# Fitting a nanobody to an archaeal thioredoxin-like fold

The surface this nanobody covers centres on a helix where charged side chains flank a tyrosine, with the target's C-terminal tail alongside. The target is a thioredoxin-like fold domain-containing protein from a Thermoprotei archaeon, or possibly one domain of it. Every structure and binding change here is computed, and none is confirmed by measurement.

Target sequence: MHVLEIILPYDVDPELEEKYRRLKYMVKAEVKVVTVNYSTFKEYLEYIKEMYGGRRLVEYIYVDAEDLPVFILDGQVIVEGNYPEVYELLELLRYYGIRTRRKRQYVF

Starting nanobody: QVQLQESGGGLVQPGGSLRLSCAASGSIVSDYYTGWYRQPPGKQREWVATILPDGETDYADSVKGRFAISRDNAKNTVYLQMNDLKPEDTAVYYCNAFGVPEDSWGQGTQVTVSS

Modelled complex:
């Protein structure tokens, strides 16, 4: 199963955070959204690398706290430093082979 | 265009039960997602449960096994059955309609769990 991890600064707009959390209803992937403060970001990233250690893609995660937000698909950074619209993120996930769960009439 | 009206909150002792209602108008409740959220005193609003258009349900870990979300399409109403209530469940509970162009929120109903 594919895993999308979304790392947000803890002071992110709550409405935007919620929109990303709702992606779990739209895609065939496990979606994890975590808010971090900038002082603990690197500790969380090391935790992710240990969780996916031994997988080739995880070994290329090189981001700093200034690069938040970060979107990581199966250990590969696919977005950093900006907040994509949900439709843009869905198109990007489809490019990586992630299937949607719903007909297009359910728009977020 | 979806209008939501919560009811069913109140004061209850630990271990007790309450059922919250979210009556909807302006749209058919099975055409969108309905979520329950809560805001504990002094904390940010947090997600509790969601019911999907197809009837599938999803819950926050902290309420799994104690809370049940359900829907009555004939009454255009979504419910949150809350059992085995604990003091940490004390919050203002909100229902929310999403999966439509504009999210709609109810005004909230207070749940207080106190001995």
């Amino acid at each position: 199963m594919h895993v999308l991890e979304i790392i947000l600064p803890y002071d992110v707009d709550p409405e935007l955070e919620e929109k990303y959390r709702r992606l779990k209803y739209m895609v065939k992937a496990e979606v994890k959204v975590v808010t971090v403060n900038y002082s603990t970001f690197k500790e969380y990233l090391e935790y992710i690398k240990e969780m996916y250690g031994g997988r080739r893609l995880v070994e290329y995660i090189y981001v700093d706290a200034e690069d938040l937000p970060v979107f990581i698909l199966d250990g590969q950074v696919i977005v950093e430093g900006n907040y994509p619209e949900v439709y843009e993120l869905l198109e990007l996930l489809r490019y990586y082979g992630i299937r949607t769960r719903r007909k297009r009439q359910y728009v977020f | 265009q979806v209008q939501l009206q919560e009811s069913g909150g109140g004061l209850v002792q630990p271990g007790g039960s309450l059922r919250l209602s979210c009556a909807a108008s302006g749209s058919i409740v099975s055409d969108y997602y309905t979520g329950w959220y809560r805001q504990p005193p002094g904390k940010q609003r947090e997600w509790v449960a969601t019911i999907l258009p197809d009837g599938e349900t999803d819950y926050a870990d902290s309420v799994k096994g104690r809370f049940a979300i359900s829907r009555d399409n004939a009454k255009n109403t979504v419910y949150l059955q809350m059992n085995d209530l604990k003091p940490e469940d004390t919050a203002v509970y909100y229902c929310n309609a999403f999966g439509v162009p504009e999210d709609s929120w109810g005004q909230g109903t207070q749940v207080t769990v106190s001995s």

Residues are numbered sequentially along each chain, without an antibody scheme. At the start, the binder's Tyr33, Thr50, Leu52, Asp58 and Phe98 surround target Tyr25, while its Tyr37, Asn96, Phe98 and Asp103 meet target Arg22. This design is the first running best.

## 1. Positions 58, 98 and 99

Problem: Binder Asp58 pairs with target Lys24 and hydrogen-bonds to Tyr25. Binder Phe98 lies against target Arg22, Tyr25 and Phe108, and binder Gly99 grazes the tail. How do Asp58 to Asn, Phe98 to Tyr and Gly99 to Ile affect binding?

Solution: The variant is predicted to fall far below the running best. No reliable bound arrangement emerges, so the lost charge and the added bulk cannot be told apart as causes.

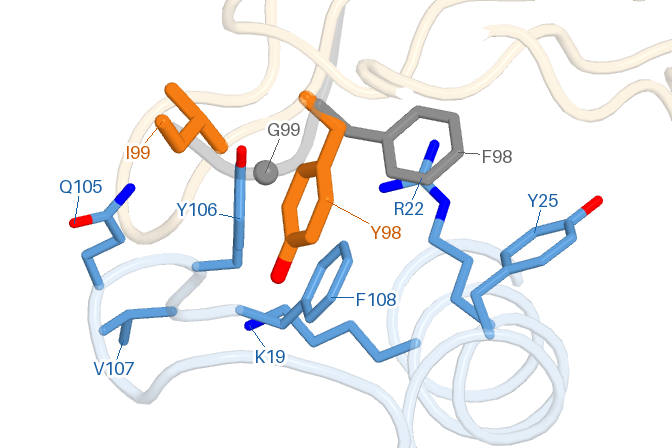
Phe98 to Tyr and Gly99 to Ile, laid onto the earlier pose near target Arg22, Tyr25 and Phe108, with old side chains gray, new ones orange and target residues blue. Here and below, any dashes link polar atoms that lie close in one sampled model; a bond that most other predictions lack is treated as absent in the text.

## 2. Positions 98 and 99

Problem: These same CDR3 neighbours face the target's helix and its tail residues Val107 and Phe108. Do Phe98 to Ile and Gly99 to Lys compromise binding?

Solution: Yes, severely, according to the prediction, and the binder's placement becomes uncertain. Losing the ring could be responsible, as could putting lysine near an already positive tail.

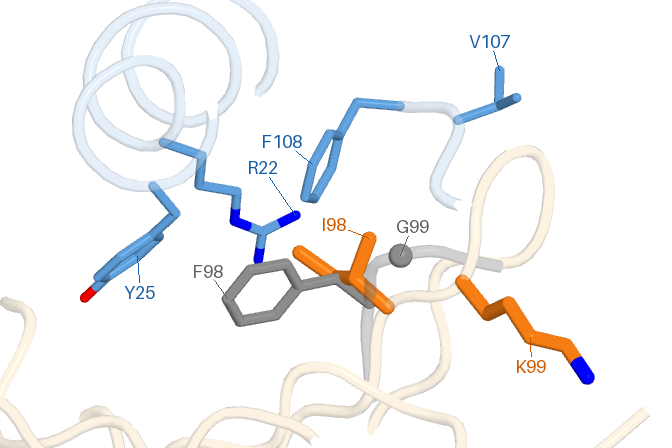
Phe98 to Ile and Gly99 to Lys, laid onto the earlier pose beside target Arg22, Tyr25, Val107 and Phe108.

## 3. Position 98

Problem: The binder's Phe98 spans target Arg22, Tyr25 and Phe108. Does Phe98 to Ile do anything by itself?

Solution: Yes, it greatly weakens predicted binding and leaves no dependable complex. Isoleucine is hydrophobic too, so shape probably matters: a flat ring can lie along an arginine in a way that a branched chain cannot.

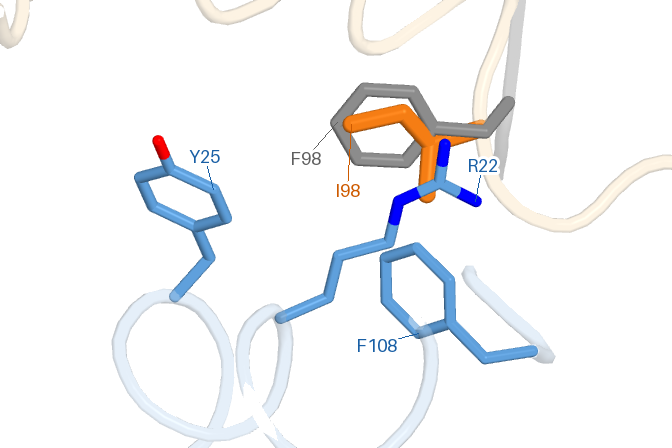
Phe98 to Ile, laid onto the earlier pose among target Arg22, Tyr25 and Phe108.

## 4. Positions 33, 96 and 99

Problem: Tyr33 in CDR1 rests on target Tyr25, Tyr106 and Phe108. In CDR3, Asn96 hydrogen-bonds to target Arg22, and binder Gly99 skims the tail. How do Tyr33 to Phe, Asn96 to Glu and Gly99 to Thr fare?

Solution: They are expected to underperform the running best by a wide margin. Glutamate beside arginine looks attractive on paper, but without a trustworthy structure the cause stays open.

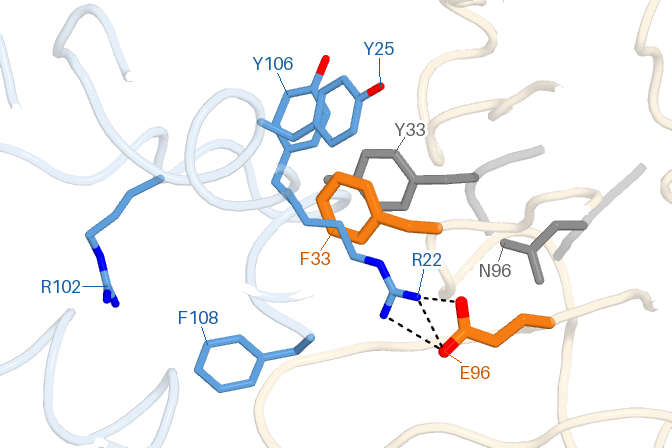
Tyr33 to Phe and Asn96 to Glu near target Arg22, Tyr25, Tyr106 and Phe108.

## 5. Position 103

Problem: Asp103 in CDR3 forms a salt bridge with target Arg22. Does Asp103 to Tyr compromise binding?

Solution: Yes, computed binding drops sharply, with no clear docking position. The edit removes a charge, but it also adds a large ring, which may crowd the binder residues gathered around that arginine.

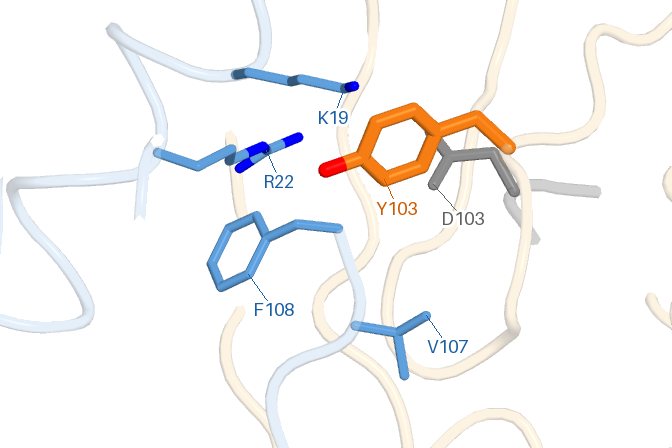
Asp103 to Tyr beside target Lys19, Arg22, Val107 and Phe108.

## 6. Position 99

Problem: Gly99 in CDR3 only brushes target Val107 and Phe108. Does Gly99 to Asp do anything at all?

Solution: Yes, it strengthens predicted binding, and this variant becomes the running best. The aspartate itself makes only glancing contact with target Met26 and Arg104, but the whole binder shifts. Its Tyr33 and Val100 now reach target Met26, its Pro53 meets target Arg102, and its Phe98 leaves target Tyr25. The gain probably comes from this reseating, perhaps encouraged by a negative charge near the basic tail.

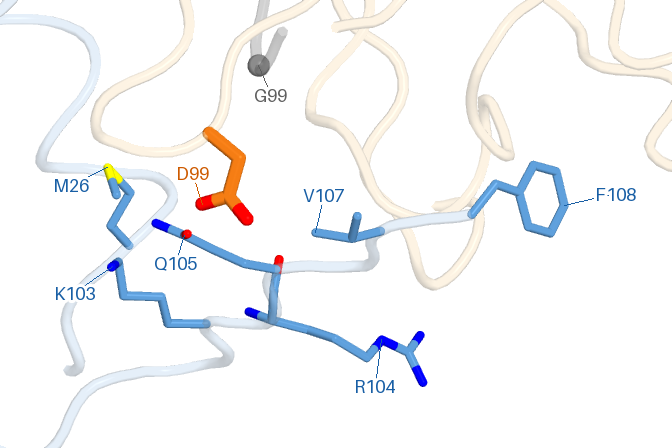
Gly99 to Asp with target Met26, Arg104, Val107 and Phe108.

## 7. Position 100

Problem: Val100 in CDR3 now nestles against target Met26 and Val86. How does Val100 to Ala affect the binder?

Solution: It is predicted to underperform the running best. Alanine keeps target Val86 but loses Met26, and in this version of the loop nothing appears to make up for the missing hydrophobic contact.

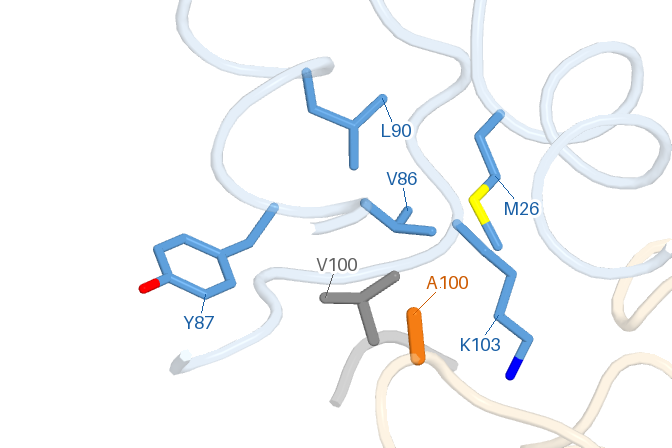
Val100 to Ala near target Met26, Val86, Tyr87 and Leu90.

## 8. Positions 52, 58 and 96

Problem: Leu52 and Asp58 in CDR2 both touch target Tyr25, the aspartate also pairing with target Lys24. Binder Asn96 hydrogen-bonds to target Arg22. Do Leu52 to Tyr, Asp58 to Leu and Asn96 to Trp compromise binding?

Solution: Yes, the modelled loss is large, and no convincing complex forms. Trading small polar groups for bulk plausibly disrupts the fit along the helix, though no single edit can be blamed.

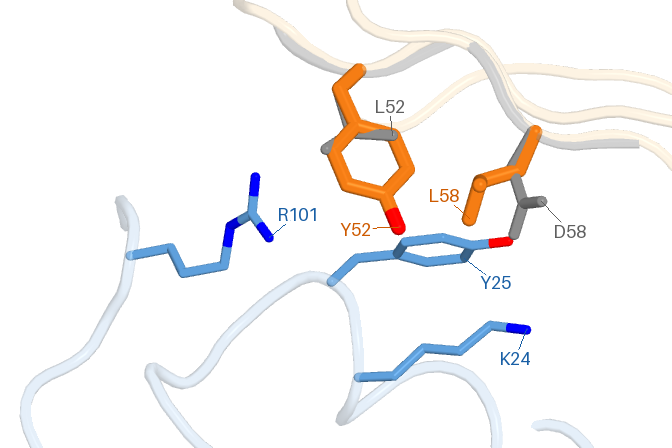
Leu52 to Tyr and Asp58 to Leu, laid onto the earlier pose by target Lys24, Tyr25 and Arg101.

## 9. Positions 54 and 101

Problem: Neither Asp54 in CDR2 nor Pro101 in CDR3 touches the target consistently. Do Asp54 to Leu and Pro101 to Tyr make any difference?

Solution: Yes, predicted binding improves, and both edits join the running best. Leu54 lies along target Lys103, Arg104 and Gln105, while the new tyrosine meets target Tyr87. Binder Asp31 gains a backbone hydrogen bond to target Lys103, binder Pro53 moves from target Arg102 to Lys103, and binder Phe98 regains target Tyr25.

The interface probably benefits from being wider, though the credit cannot be divided. Leucine can suit a charged loop because lysine and arginine have long hydrocarbon stems beneath their tips.

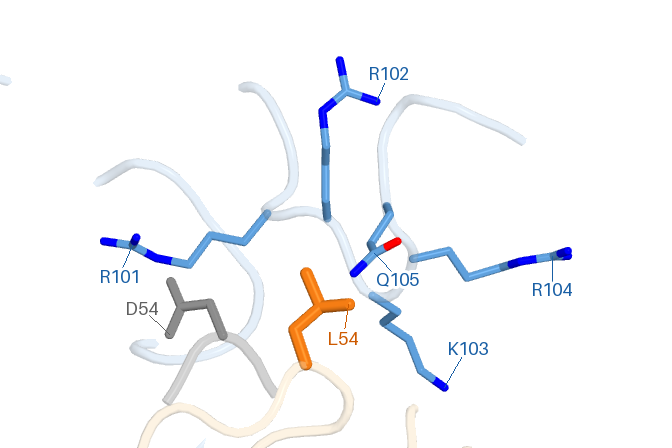
Asp54 to Leu beside target residues Arg101 through Gln105.

## 10. Positions 98 and 103

Problem: Binder Phe98 now contacts target Arg22, Tyr25 and Met26, and binder Asp103 pairs with the same arginine. How do Phe98 to Asp and Asp103 to Gln affect binding?

Solution: The variant is expected to trail the running best badly and cannot be placed with confidence. Loss of the ring is the likelier cause, given variant 3, although the edits are not separated here.

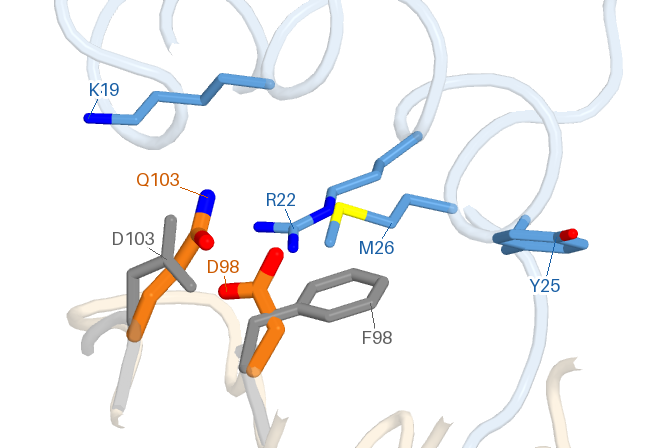
Phe98 to Asp and Asp103 to Gln, laid onto the earlier pose near target Arg22, Tyr25 and Met26.

## 11. Positions 33, 52 and 100

Problem: Binder Tyr33 touches target Tyr25, Met26 and Lys103. Binder Leu52 leans on target Tyr25, and binder Val100 on target Met26, Val86 and Leu90. Do Tyr33 to Phe, Leu52 to Phe and Val100 to Thr compromise binding?

Solution: Yes, predicted binding is far poorer, with no settled geometry to explain why. A lost hydroxyl, a larger side chain and a polar group in a greasy patch are all candidates.

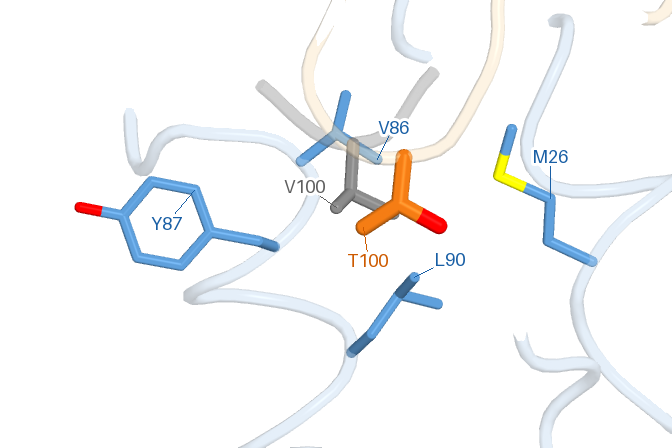
Val100 to Thr among target Met26, Val86, Tyr87 and Leu90.

## 12. Positions 98, 100 and 101

Problem: In CDR3, Phe98 covers the helix around target Arg22, while binder Val100 and Tyr101 together cover target Met26, Val86, Tyr87 and Leu90. Do Phe98 to Val, Val100 to Met and Tyr101 to Lys change anything?

Solution: Yes, they weaken computed binding dramatically, leaving the complex unresolved. Valine at position 98 may repeat isoleucine's problem, and the other edits could add to it.

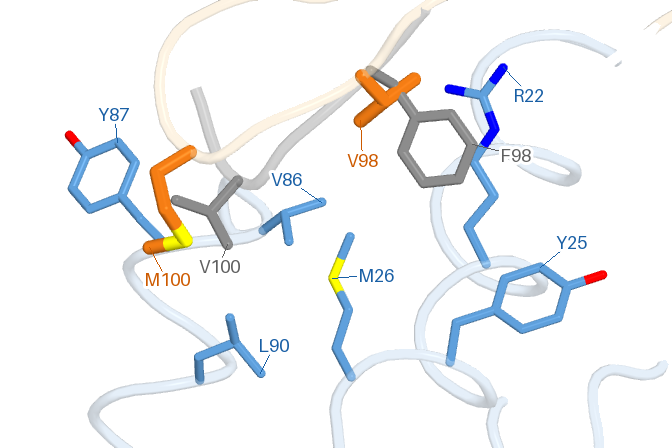
Val100 to Met and Phe98 to Val, laid onto the earlier pose near target Arg22, Met26, Val86 and Leu90.

## 13. Positions 34, 100 and 103

Problem: Thr34 in CDR1 has no lasting target contact. Binder Val100 sits on target Met26, Val86 and Leu90, and binder Asp103 pairs with target Arg22. How do Thr34 to Val, Val100 to Ala and Asp103 to Ser fare?

Solution: They are predicted to outperform the running best, and all are carried forward. Ala100 rests against target Tyr87, and their backbones share a hydrogen bond. Binder Val34 still makes no steady contact, Ser103 scarcely reaches target Arg22, and binder Thr50 recovers a hydrogen bond to target Tyr25.

Alanine alone is a setback in variant 7, so context seems to matter. With Tyr101 next door, a small side chain may let the binder's backbone approach target Tyr87, or the other edits may supply the gain. The salt bridge to target Arg22 appears dispensable here.

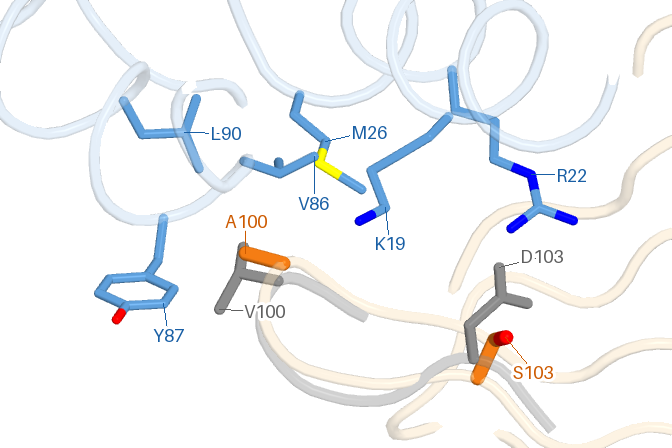
Val100 to Ala and Asp103 to Ser with target Arg22, Met26, Val86 and Tyr87.

## 14. Positions 50, 100 and 101

Problem: Thr50 in CDR2 hydrogen-bonds to target Tyr25, while binder Ala100 and Tyr101 hold target Tyr87. Do Thr50 to Phe, Ala100 to Tyr and Tyr101 to Val compromise binding?

Solution: Yes, the predicted damage is heavy, and no credible arrangement remains. Large rings replace small residues at close contacts, so crowding is a reasonable guess.

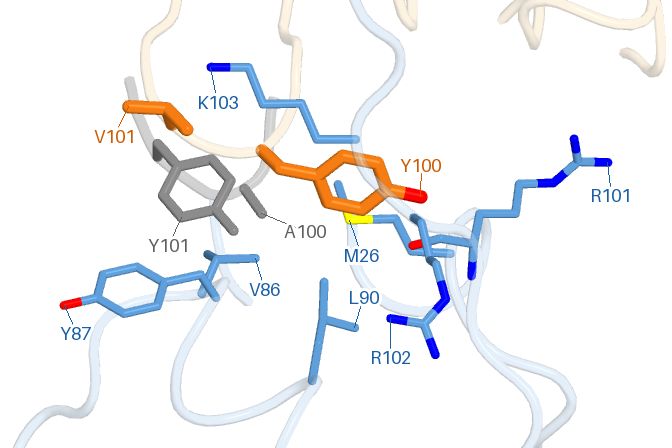
Ala100 to Tyr and Tyr101 to Val near target Met26, Val86, Tyr87 and Leu90.

## 15. Positions 54 and 101

Problem: Binder Leu54 runs along target Arg102 through Gln105, and binder Tyr101 leans on target Tyr87. Do Leu54 to Asp and Tyr101 to Asp do anything to binding?

Solution: Yes, they are expected to weaken it. Asp54 forms a salt bridge with target Arg101, but binder Asp101 hardly meets target Tyr87, and binder Ala100 loses its backbone hydrogen bond. The new charge pair apparently fails to repay the contacts lost at the two sites.

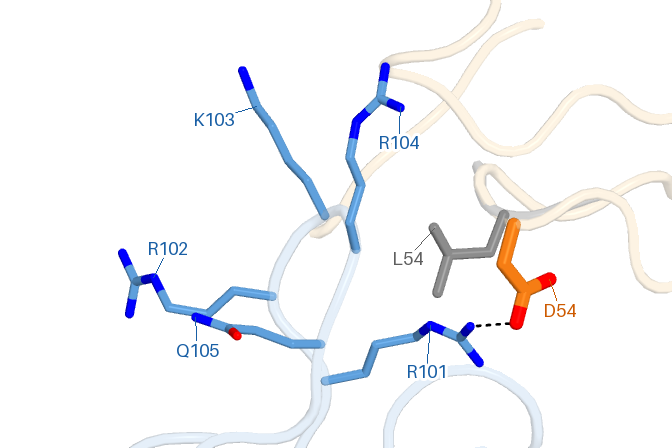
Leu54 to Asp beside target residues Arg101 through Gln105.

## 16. Positions 58 and 98

Problem: Binder Asp58 still engages target Lys24 and Tyr25, and binder Phe98 covers target Arg22 and Met26. How do Asp58 to Tyr and Phe98 to Met affect the binder?

Solution: It is predicted to do far worse than the running best, with no well-defined binding mode. Flexible methionine may be a poor substitute for a ring, and losing the aspartate's polar contacts could matter too.

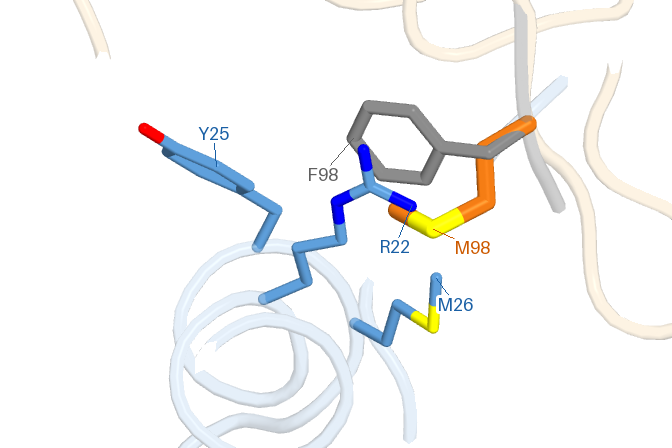
Phe98 to Met, laid onto the earlier pose by target Arg22, Tyr25 and Met26.

## 17. Position 50

Problem: Binder Thr50 both touches target Tyr25 and hydrogen-bonds to it. Does Thr50 to Phe alone compromise binding?

Solution: Yes, modelled binding falls steeply. The ring contacts target Arg22 and Tyr25 but cannot keep the hydrogen bond. Farther away, binder Asp31 loses its backbone hydrogen bond to target Lys103 and its salt bridge with Arg104, and binder Tyr33 also lets go of that lysine. The extra bulk seems to pry the binder from the tail, which could also account for variant 14.

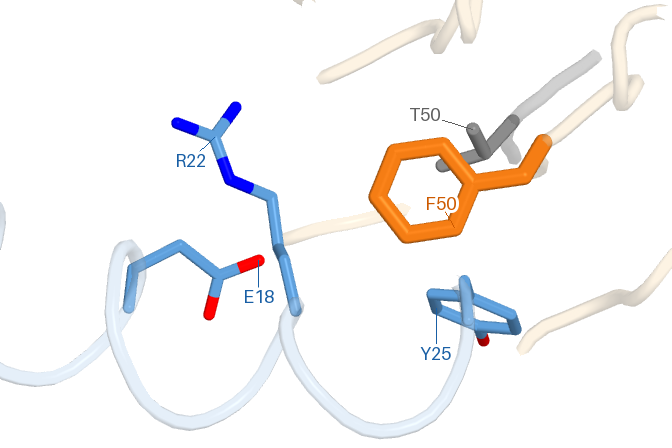
Thr50 to Phe with target Glu18, Arg22 and Tyr25.

## What this target wants from a binder

The best design overall is variant 13, carrying Thr34 to Val, Asp54 to Leu, Gly99 to Asp, Val100 to Ala, Pro101 to Tyr and Asp103 to Ser. It is predicted to bind far better than the start, with moderate confidence in its interface.

Final nanobody: QVQLQESGGGLVQPGGSLRLSCAASGSIVSDYYVGWYRQPPGKQREWVATILPLGETDYADSVKGRFAISRDNAKNTVYLQMNDLKPEDTAVYYCNAFDAYESSWGQGTQVTVSS

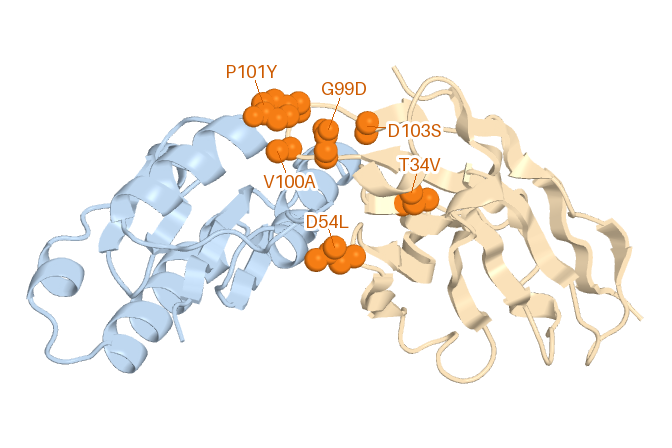
The whole final complex, with the target pale blue, the binder pale orange and side chains that differ from the start as orange spheres.

The predictions favor preserving the core on the helix. Target Arg22 takes a flat ring from binder Phe98 and hydrogen bonds from binder Tyr37 and Asn96. Target Tyr25 takes packing from binder Tyr33 and Leu52, and small polar partners in binder Thr50 and Asp58. Salt bridges join binder Asp58 to target Lys24 and binder Arg45 to target Glu15. Within this core, single edits isolate only Phe98 and Thr50.

Around the edges, they favor aspartate at binder position 99, leucine at 54 along the basic tail, and alanine at 100 with tyrosine at 101 against target Tyr87. Of these, only the aspartate shows a benefit alone.

They disfavor replacing the binder's Phe98, putting large rings at its positions 50 or 103, and trading the packing at 54 and 101 for negative charges, however inviting the positive tail looks.